# Designing a nanobody against an Arthrobacter CdiI protein

The target is a CdiI immunity protein domain-containing protein from Arthrobacter.

Target sequence: MQFETAYTAMTTSFLTLREVHLHYLNSGGSFDELEVDAYLHGLAPLPREERNCLAQALNELLDDLLAAGLPACAARATYSGSFPADGDQGVGRVDATVAGGTVLG

Starting nanobody, numbered sequentially along the chain: QVQLVESGGGLVQPGGSLRLSCAASGFIFRILAMGWYRQAPGKQRELVARFINYRIAEYADSVKGRFTISGDNAKNTVYLQMNSLKPEDTAVYYCNAKIRTELGPSSIEDYWGQGTQVTVSS

Backbone model:
């Protein structure tokens, strides 16, 4: 489930819900902290674009931790939709002929 | 301005103990790690111990079992209890903190204390 990969990325990396939600908002997210928390625990859905916005925000925060020499989850938060990223441990796959693999890695 | 205030160094005999403290103050969104590095004359600064998210302690192999890092999250403070001190532990000890100071990626910055001398000698 997409929410499970996001939850694992957050908790394994010791990211707080507060900092994740704030970056999600800065990245164009529109749901409040309670609604995002409910989604991360599998209690309520989010629209696909909001789920993907949250996943992107999490993965950027994972990279930030690694660049700072801090531990971060080895697995990435995953995306739902047309193009899986090869670099995110193979969860979800791009189905475009060529550019999909290049765009997402 | 973020500042780190260190205390607790000094002169002790081999086998003795010291306790270092380091308190962070100023604009802080979240402290991600705090700890201690040390530098002896003519040597590179090396990690001694760090406390990540006030939960996980990491130690250099040379101090495991002798030094203990702990923290008080409410005071933005870490402590290094140094037991069974050896002449090889003689160095300037620098507090380091990795602090998120603003929202978003690339907002984690390193801050350093002024250093405190620890001298272990007869």
């Amino acid at each position: 489930m997409q929410f499970e990969t996001a939850y694992t990325a957050m908790t394994t990396s010791f990211l707080t819900l507060r900092e994740v939600h704030l970056h999600y908002l800065n990245s164009g997210g529109s749901f409040d902290e309670l609604e995002v928390d409910a989604y991360l625990h599998g209690l309520a859905p989010l629209p696909r674009e909001e789920r993907n916005c949250l996943a992107q925000a999490l993965n950027e925060l994972l990279d930030d931790l690694l660049a700072a020499g801090l531990p971060a989850c080895a697995a990435r938060a995953t995306y739902s939709g047309s193009f899986p990223a090869d670099g995110d441990q193979g969860v979800g796959r791009v189905d475009a002929t060529v550019a999909g693999g290049t765009v997402l890695g | 301005q973020v500042q780190l205030v260190e205390s607790g160094g000094g002169l002790v005999q081999p086998g003795g103990s010291l306790r270092l403290s380091c308190a962070a103050s100023g604009f802080i969104f979240r402290i991600l790690a705090m700890g201690w590095y040390r530098q002896a004359p003519g040597k590179q600064r090396e990690l001694v111990a760090r406390f990540i998210n006030y939960r996980i302690a990491e130690y250099a192999d040379s101090v495991k079992g002798r030094f203990t890092i702990s923290g008080d999250n409410a005071k933005n403070t870490v402590y290094l209890q140094m037991n069974s001190l050896k002449p090889e532990d003689t160095a300037v000890y620098y507090c380091n903190a990795k602090i998120r100071t603003e929202l978003g990626p690339s907002s984690i910055e390193d801050y350093w204390g002024q250093g405190t001398q620890v001298t272990v000698s007869s």

All structures and effects on binding described here are computational predictions, not measurements.

## Step 1: Positions 33, 105 and 106

With aspartate in place of Ala33 in CDR1, and leucine in place of Pro105 and histidine in place of Ser106 in CDR3, the nanobody has lower predicted affinity. Leu105 still lies against the target's His23, Glu60 and Asp64, and His106 keeps the backbone hydrogen bond to Asp64. Where alanine only grazed the target's Leu70, Asp33 presses against it. A charge beside that nonpolar side chain may be costly, though this substitution is not tested alone. The starting design is retained.

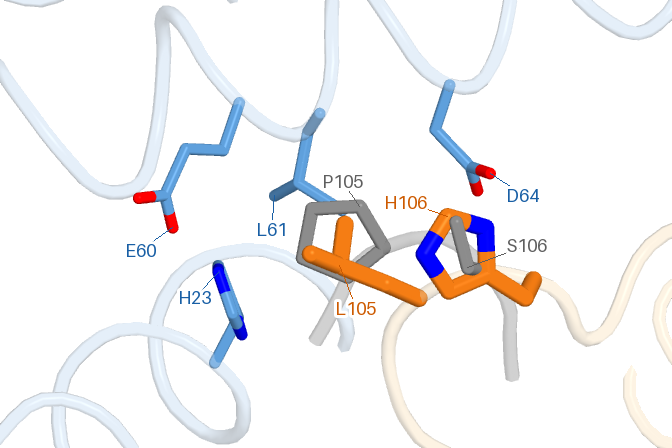
Leucine in place of Pro105 and histidine in place of Ser106 near the target's His23, Glu60 and Asp64, with old side chains gray, new ones orange and target residues blue. Only one of the repeated predictions is pictured each time, with dashes for its possible hydrogen bonds; the description keeps to bonds found in a majority of the models.

## Step 2: Positions 29 and 108

Tyrosine in place of Phe29 and threonine in place of Ile108 give a much lower predicted affinity, and no reliable complex is modelled. Phe29 had rested on the target's Glu19 and Leu22, and Ile108 on Asp64, Leu65 and Ala68. Threonine, smaller and more polar, may cover that largely hydrophobic patch poorly, but either substitution could be responsible. Neither is kept.

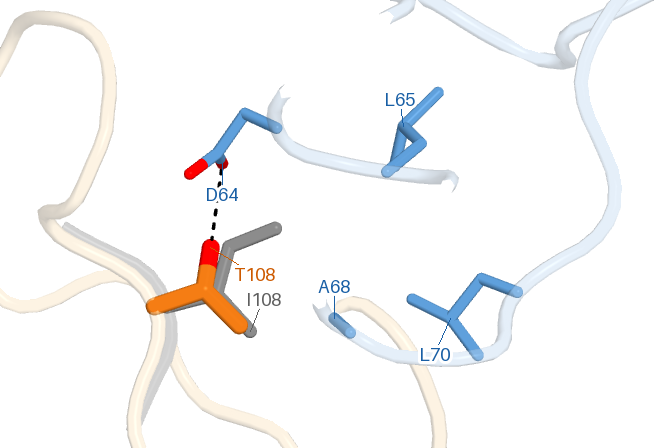
Threonine in place of Ile108, beside the target's Asp64, Leu65, Ala68 and Leu70.

## Step 3: Positions 99 and 105

Valine in place of both Ile99 and Pro105 leaves predicted affinity about the same. Position 99 has no stable contact before or after. Val105 only brushes the target's His23, and the backbone hydrogen bond from the binder's Ser106 to the target's Asp64 disappears, so the original contacts here seem dispensable. The starting design stays.

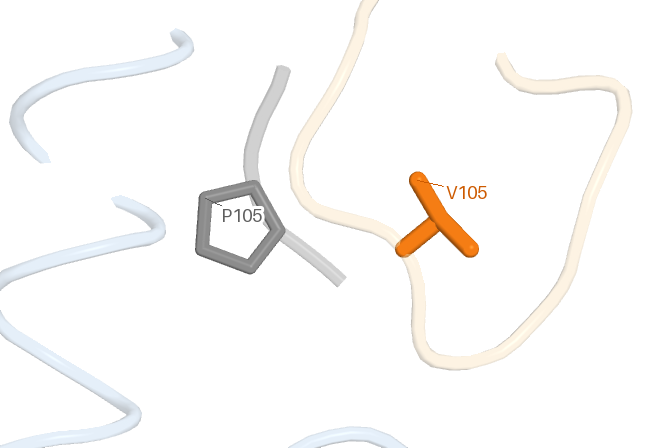
Valine in place of Pro105, with the old binder superimposed on the new pose.

## Step 4: Positions 52, 53 and 56

A variant with leucine in place of Ile52, arginine in place of Asn53 and glutamate in place of Ile56, all in CDR2, is expected to be a weaker binder. Leu52 still meets the target's Pro71, while Arg53 stays on Phe14 and adds hydrogen bonds to the backbone of Ser13 and Pro71. However, the binder's Glu56 and Arg55 no longer rest on Phe14, and its Pro105 and Ser106 lose their hold on Asp64. Reduced cover of the aromatic ring plausibly outweighs the new bonds, and the variant is dropped.

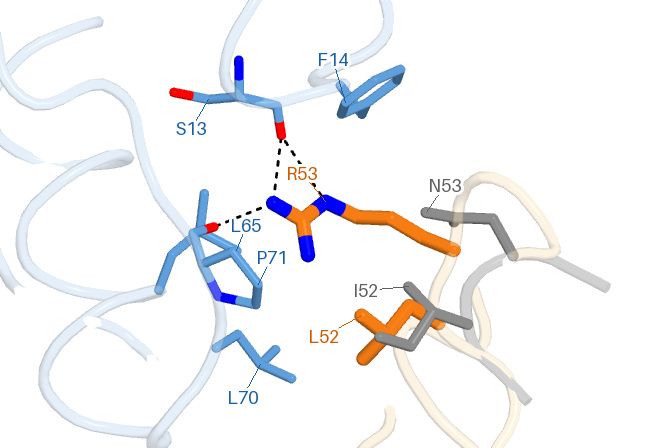
Arginine in place of Asn53 and leucine in place of Ile52 near the target's Ser13, Phe14 and Pro71, with the old binder superimposed on the new pose.

## Step 5: Positions 98, 100 and 104

Predicted affinity falls sharply with arginine in place of Lys98, phenylalanine in place of Arg100 and leucine in place of Gly104. No dependable pose emerges. Originally, Lys98 hydrogen-bonds to the backbone of the target's Ala68 and leans on Leu70, Arg100 forms salt bridges with Glu19 and Asp64, and Gly104 skims His23, Leu61 and Asp64. Phenylalanine cannot pair with acidic residues, and leucine may crowd the space that glycine left open. All three substitutions are discarded.

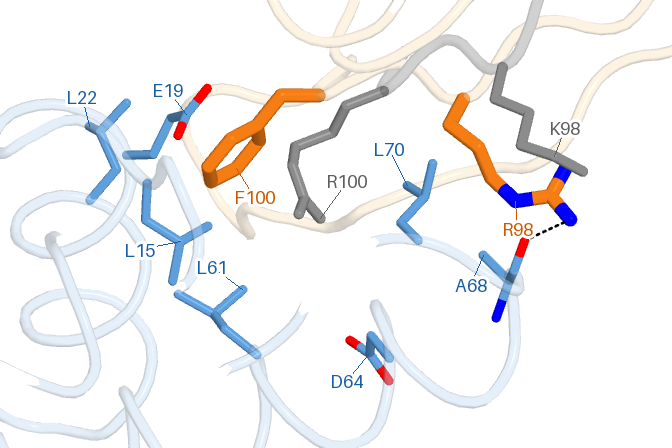
Phenylalanine in place of Arg100 and arginine in place of Lys98, near the target's Glu19, Asp64, Ala68 and Leu70.

## Step 6: Positions 53 and 106

Glutamine in place of Asn53 and threonine in place of Ser106 lower the predicted affinity. Gln53 remains against the target's Phe14, but Thr106 makes only glancing contact with Asp64, without serine's backbone hydrogen bond. That bond vanished at no evident cost in step 3, so the contacts do not fully explain the decline. The starting design stands.

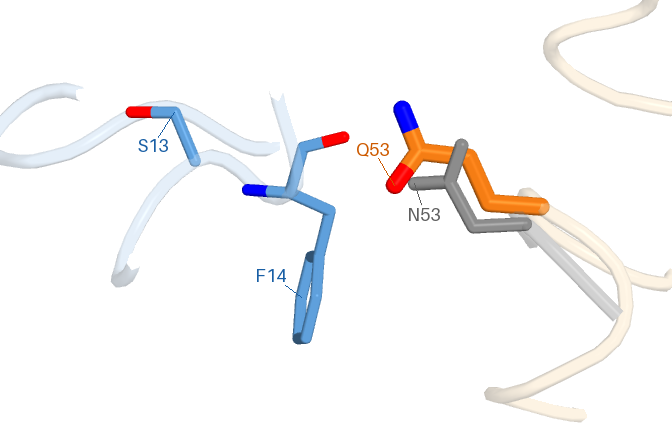
Glutamine in place of Asn53, beside the target's Ser13 and Phe14.

## Step 7: Positions 30, 55 and 105

With glycine in place of both Arg30 and Arg55, and alanine in place of Pro105, the nanobody is expected to be a far weaker binder, and its placement is uncertain. Arg30 had hydrogen-bonded to the backbone of the target's Phe14, rested on Thr16 and formed a salt bridge with Glu19, while Arg55 lay against Phe14. Since position 105 tolerated valine, removal of the arginine side chains is the likelier cause. Nothing is carried forward.

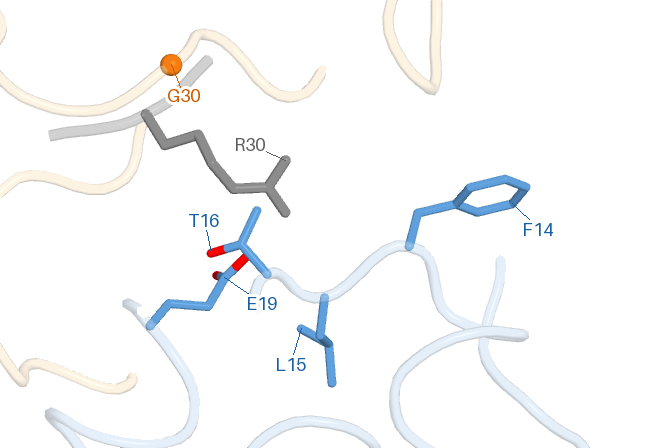
Glycine in place of Arg30, near the target's Phe14, Thr16 and Glu19.

## Step 8: Positions 98 and 100

Phenylalanine in place of Lys98, together with asparagine in place of Arg100, makes predicted affinity much lower. No trustworthy pose is found. Phenylalanine has no side-chain donor for the backbone of the target's Ala68, and asparagine lacks the charge and reach that suited Glu19 and Asp64. Either loss could matter, and both original residues stay.

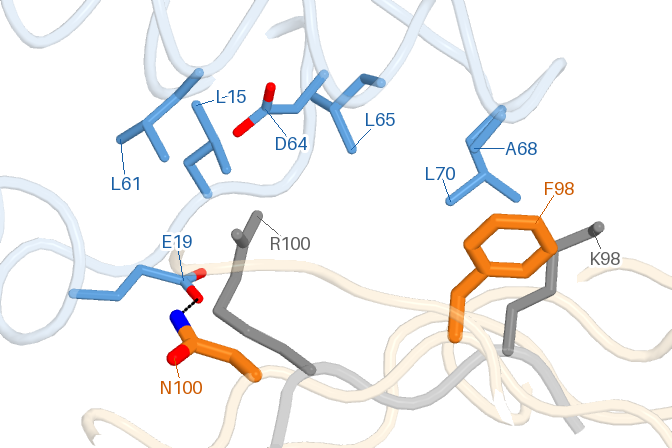
Asparagine in place of Arg100 and phenylalanine in place of Lys98, near the target's Glu19, Asp64, Ala68 and Leu70.

## Step 9: Positions 50 and 100

A much weaker binder is expected with asparagine in place of Arg50 and valine in place of Arg100. The complex cannot be modelled with confidence. Asparagine may be too short for Arg50's hydrogen bond to the backbone of the target's Gly69, and valine offers no charge to Glu19 or Asp64. Aromatic, polar and aliphatic replacements for Arg100 have all accompanied large predicted losses, suggesting that its charge matters, although it is never changed alone. The variant is set aside.

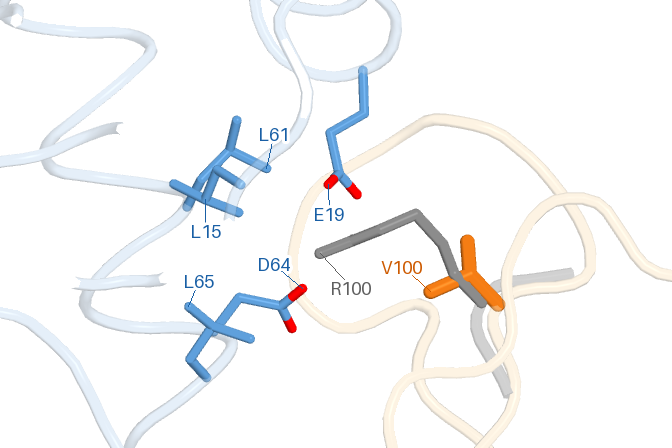
Valine in place of Arg100 near the target's Glu19 and Asp64, with the variant superimposed on the earlier design's pose.

## Step 10: Positions 101 and 103

With arginine in place of Thr101 and proline in place of Leu103, predicted affinity is higher. The contacts offer little explanation: position 101 has no lasting partner in either form, and Pro103 sits on the target's Leu22 as leucine did. Proline may stiffen CDR3 in a useful shape, or the added positive charge may suit the acidic target. Both substitutions are kept, and this becomes the best design so far.

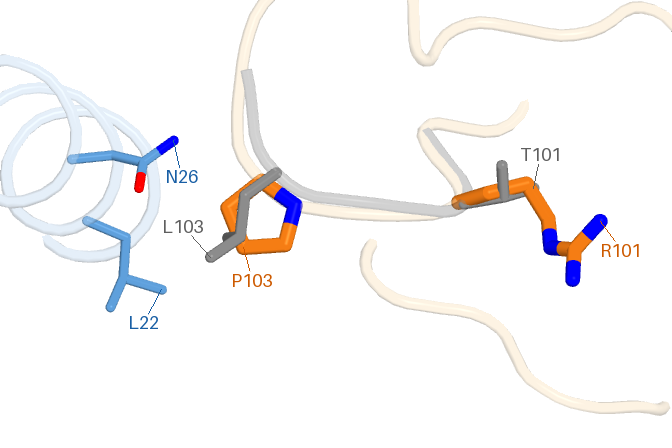
Proline in place of Leu103 and arginine in place of Thr101, near the target's Leu22 and Asn26.

## Step 11: Positions 54, 105 and 106

Phenylalanine in place of Tyr54, aspartate in place of Pro105 and arginine in place of Ser106 leave predicted affinity essentially unchanged. Position 54 has no stable contact either way, and Asp105 gives up proline's contacts with the target's His23 and Asp64. Arg106 replaces serine's backbone bond with salt bridges to Glu60 and Asp64 and a hydrogen bond to His23, and the binder's Pro103 gains contact with Arg18. Losses appear to offset these gains: the binder's Phe29 leaves Leu22, Arg30 packs less closely on Glu19, and Arg100 no longer pairs with Asp64. The step 10 design stays.

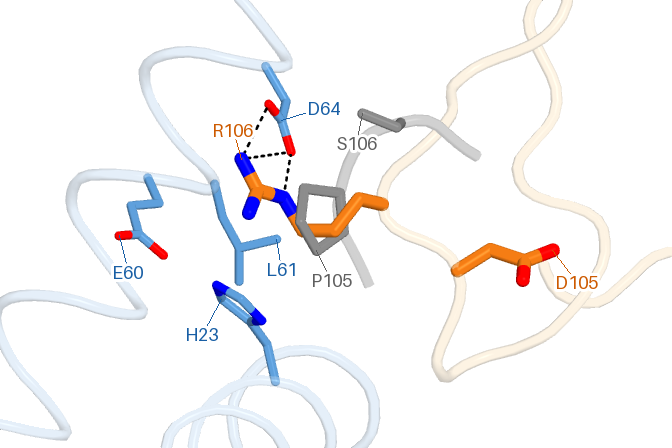
Arginine in place of Ser106 and aspartate in place of Pro105 near the target's His23, Glu60 and Asp64, with the old binder superimposed on the new pose.

## Step 12: Positions 29, 102 and 106

Glycine in place of Phe29, serine in place of Glu102 and arginine in place of Ser106 yield what is expected to be a weaker binder. Gly29 loses the ring's contacts with the target's Glu19 and Leu22, and position 102 remains without a steady partner. Arg106 makes only the backbone bond to Asp64 that serine made. The binder's Arg30 also loses packing on Glu19, and Pro105 on Asp64. Contact seems to be given up with nothing in return, and the variant is dropped.

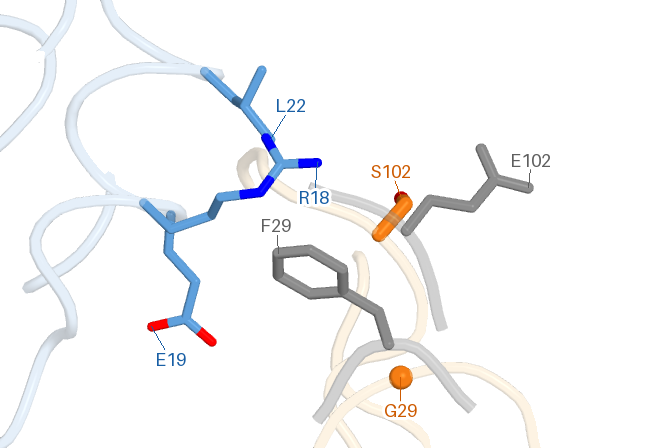
Glycine in place of Phe29 and serine in place of Glu102, near the target's Arg18, Glu19 and Leu22.

## Step 13: Positions 105 and 106

Predicted affinity holds about level with aspartate in place of Pro105 and arginine in place of Ser106. Asp105 has no stable contact, while Arg106 lies against the target's His23 and forms salt bridges with Glu60 and Asp64. Again the binder's Phe29 leaves Leu22 and Arg100 loses Asp64. The resemblance to step 11 suggests that Phe54 contributed little there. The best design so far is unchanged.

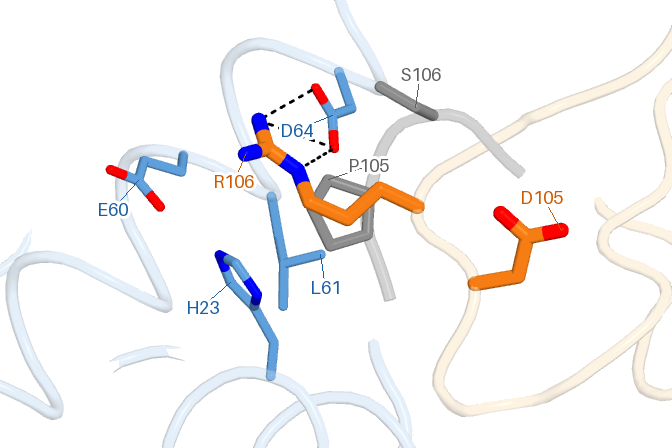
Arginine in place of Ser106 and aspartate in place of Pro105 beside the target's His23, Glu60 and Asp64, with the old binder overlaid on the new pose.

## Step 14: Positions 29, 55 and 98

With isoleucine in place of Phe29, glutamate in place of Arg55 and serine in place of Lys98, predicted affinity is far lower. Ile29 preserves contact with the target's Glu19 and Leu22, and Glu55 with Phe14, but Ser98 reaches neither Ala68 nor Leu70. Nearby, the binder's Arg50 loses its bond to Gly69, and Ile108 slips off Leu65. These losses point toward Lys98, though reversing the charge at position 55 may contribute. None of the substitutions is kept.

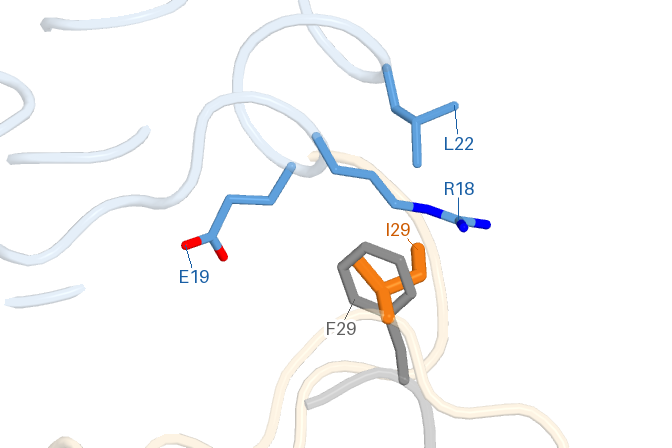
Isoleucine in place of Phe29, beside the target's Arg18, Glu19 and Leu22.

## Step 15: Positions 29 and 106

Glycine in place of Phe29 and arginine in place of Ser106 give lower predicted affinity. As in step 12, Gly29 loses the target's Glu19 and Leu22, Arg106 bonds to Asp64 only through its backbone, and the binder's Arg30 and Pro105 lose packing. The decline therefore does not require Ser102. The step 10 design remains the best design so far.

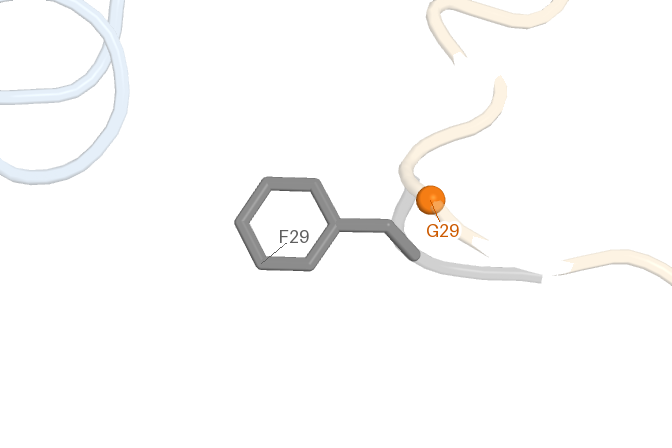
Glycine in place of Phe29, with the old binder superimposed on the new pose.

## Step 16: Positions 29, 105 and 106

Combining glycine in place of Phe29, aspartate in place of Pro105 and arginine in place of Ser106 produces what is expected to be a stronger binder. Gly29 and Asp105 make no steady contacts, but Arg106 rests on and hydrogen-bonds to the target's His23 and forms salt bridges with Glu60 and Asp64. The binder's Arg100 loses Asp64 and settles against Glu19 as Arg30 packs less closely there, and Pro103 extends onto Arg18 and Glu19.

Only Asp105 separates this variant from step 15, so replacing proline may free Arg106 to reach the acidic residues. Only Gly29 separates it from step 13, so removing the ring may let the rearranged CDR3 sit closer. All three substitutions are carried into the new best design so far.

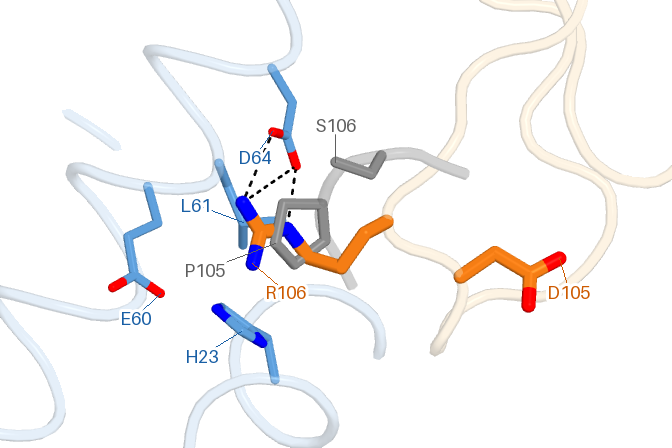
Arginine in place of Ser106 and aspartate in place of Pro105, near the target's His23, Glu60 and Asp64.

## Step 17: Positions 30 and 55

Methionine in place of Arg30 and histidine in place of Arg55 make predicted affinity much lower. His55 still lies on the target's Phe14. Met30 touches Glu19 but loses the salt bridge, the hydrogen bond to Phe14's backbone and the contact with Thr16. The binder's Arg100 also loses packing on Glu19, and Pro103 on Arg18 and Glu19. As in step 7, both arginines change, but the lost contacts suggest that Arg30 anchors this region. The variant is discarded.

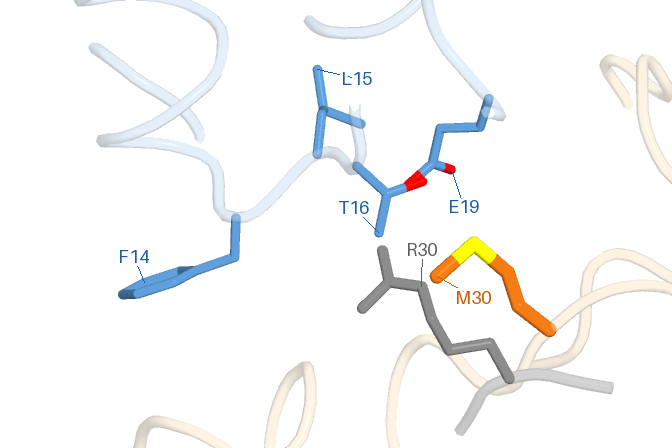
Methionine in place of Arg30, near the target's Phe14, Thr16 and Glu19.

## What the predictions favor

The best design overall comes from step 16 and carries Gly29, Arg101, Pro103, Asp105 and Arg106. Its interface is modelled with confidence, and its predicted affinity is much higher than that of the starting nanobody.

Final sequence: QVQLVESGGGLVQPGGSLRLSCAASGFIGRILAMGWYRQAPGKQRELVARFINYRIAEYADSVKGRFTISGDNAKNTVYLQMNSLKPEDTAVYYCNAKIRREPGDRSIEDYWGQGTQVTVSS

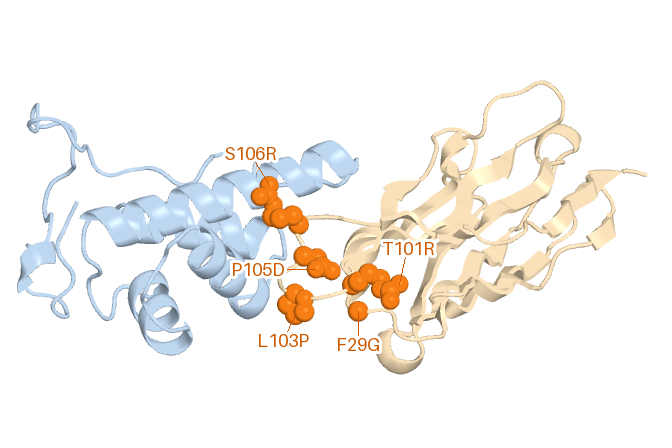
The final complex, with the target in pale blue, the binder in pale orange and side chains that differ from the start as orange spheres.

The predictions favor long, positively charged side chains facing this target's acidic residues: the binder's Arg30 and Arg100 at Glu19, and Arg106 at Glu60 and Asp64. Arg106 brings a predicted gain only alongside both Gly29 and Asp105. The binder's Arg50 and Lys98 supply long hydrogen-bond donors for the backbone of the target's Gly69 and Ala68.

Packing completes the interface. The binder's Asn53, Arg55 and Ile56 cover the target's Phe14, Ile52 meets Pro71, Leu32 and Ile108 lie on the hydrophobic patch around Leu70, and Pro103 rests on Arg18, Glu19 and Leu22.

Because substitutions are tested in groups, the cautions are inferences. The predictions argue against neutral residues at binder positions 30 and 100, against losing the long donors at 50 and 98, and against acidic or small polar side chains where positions 33, 56 and 108 face the target's nonpolar surface.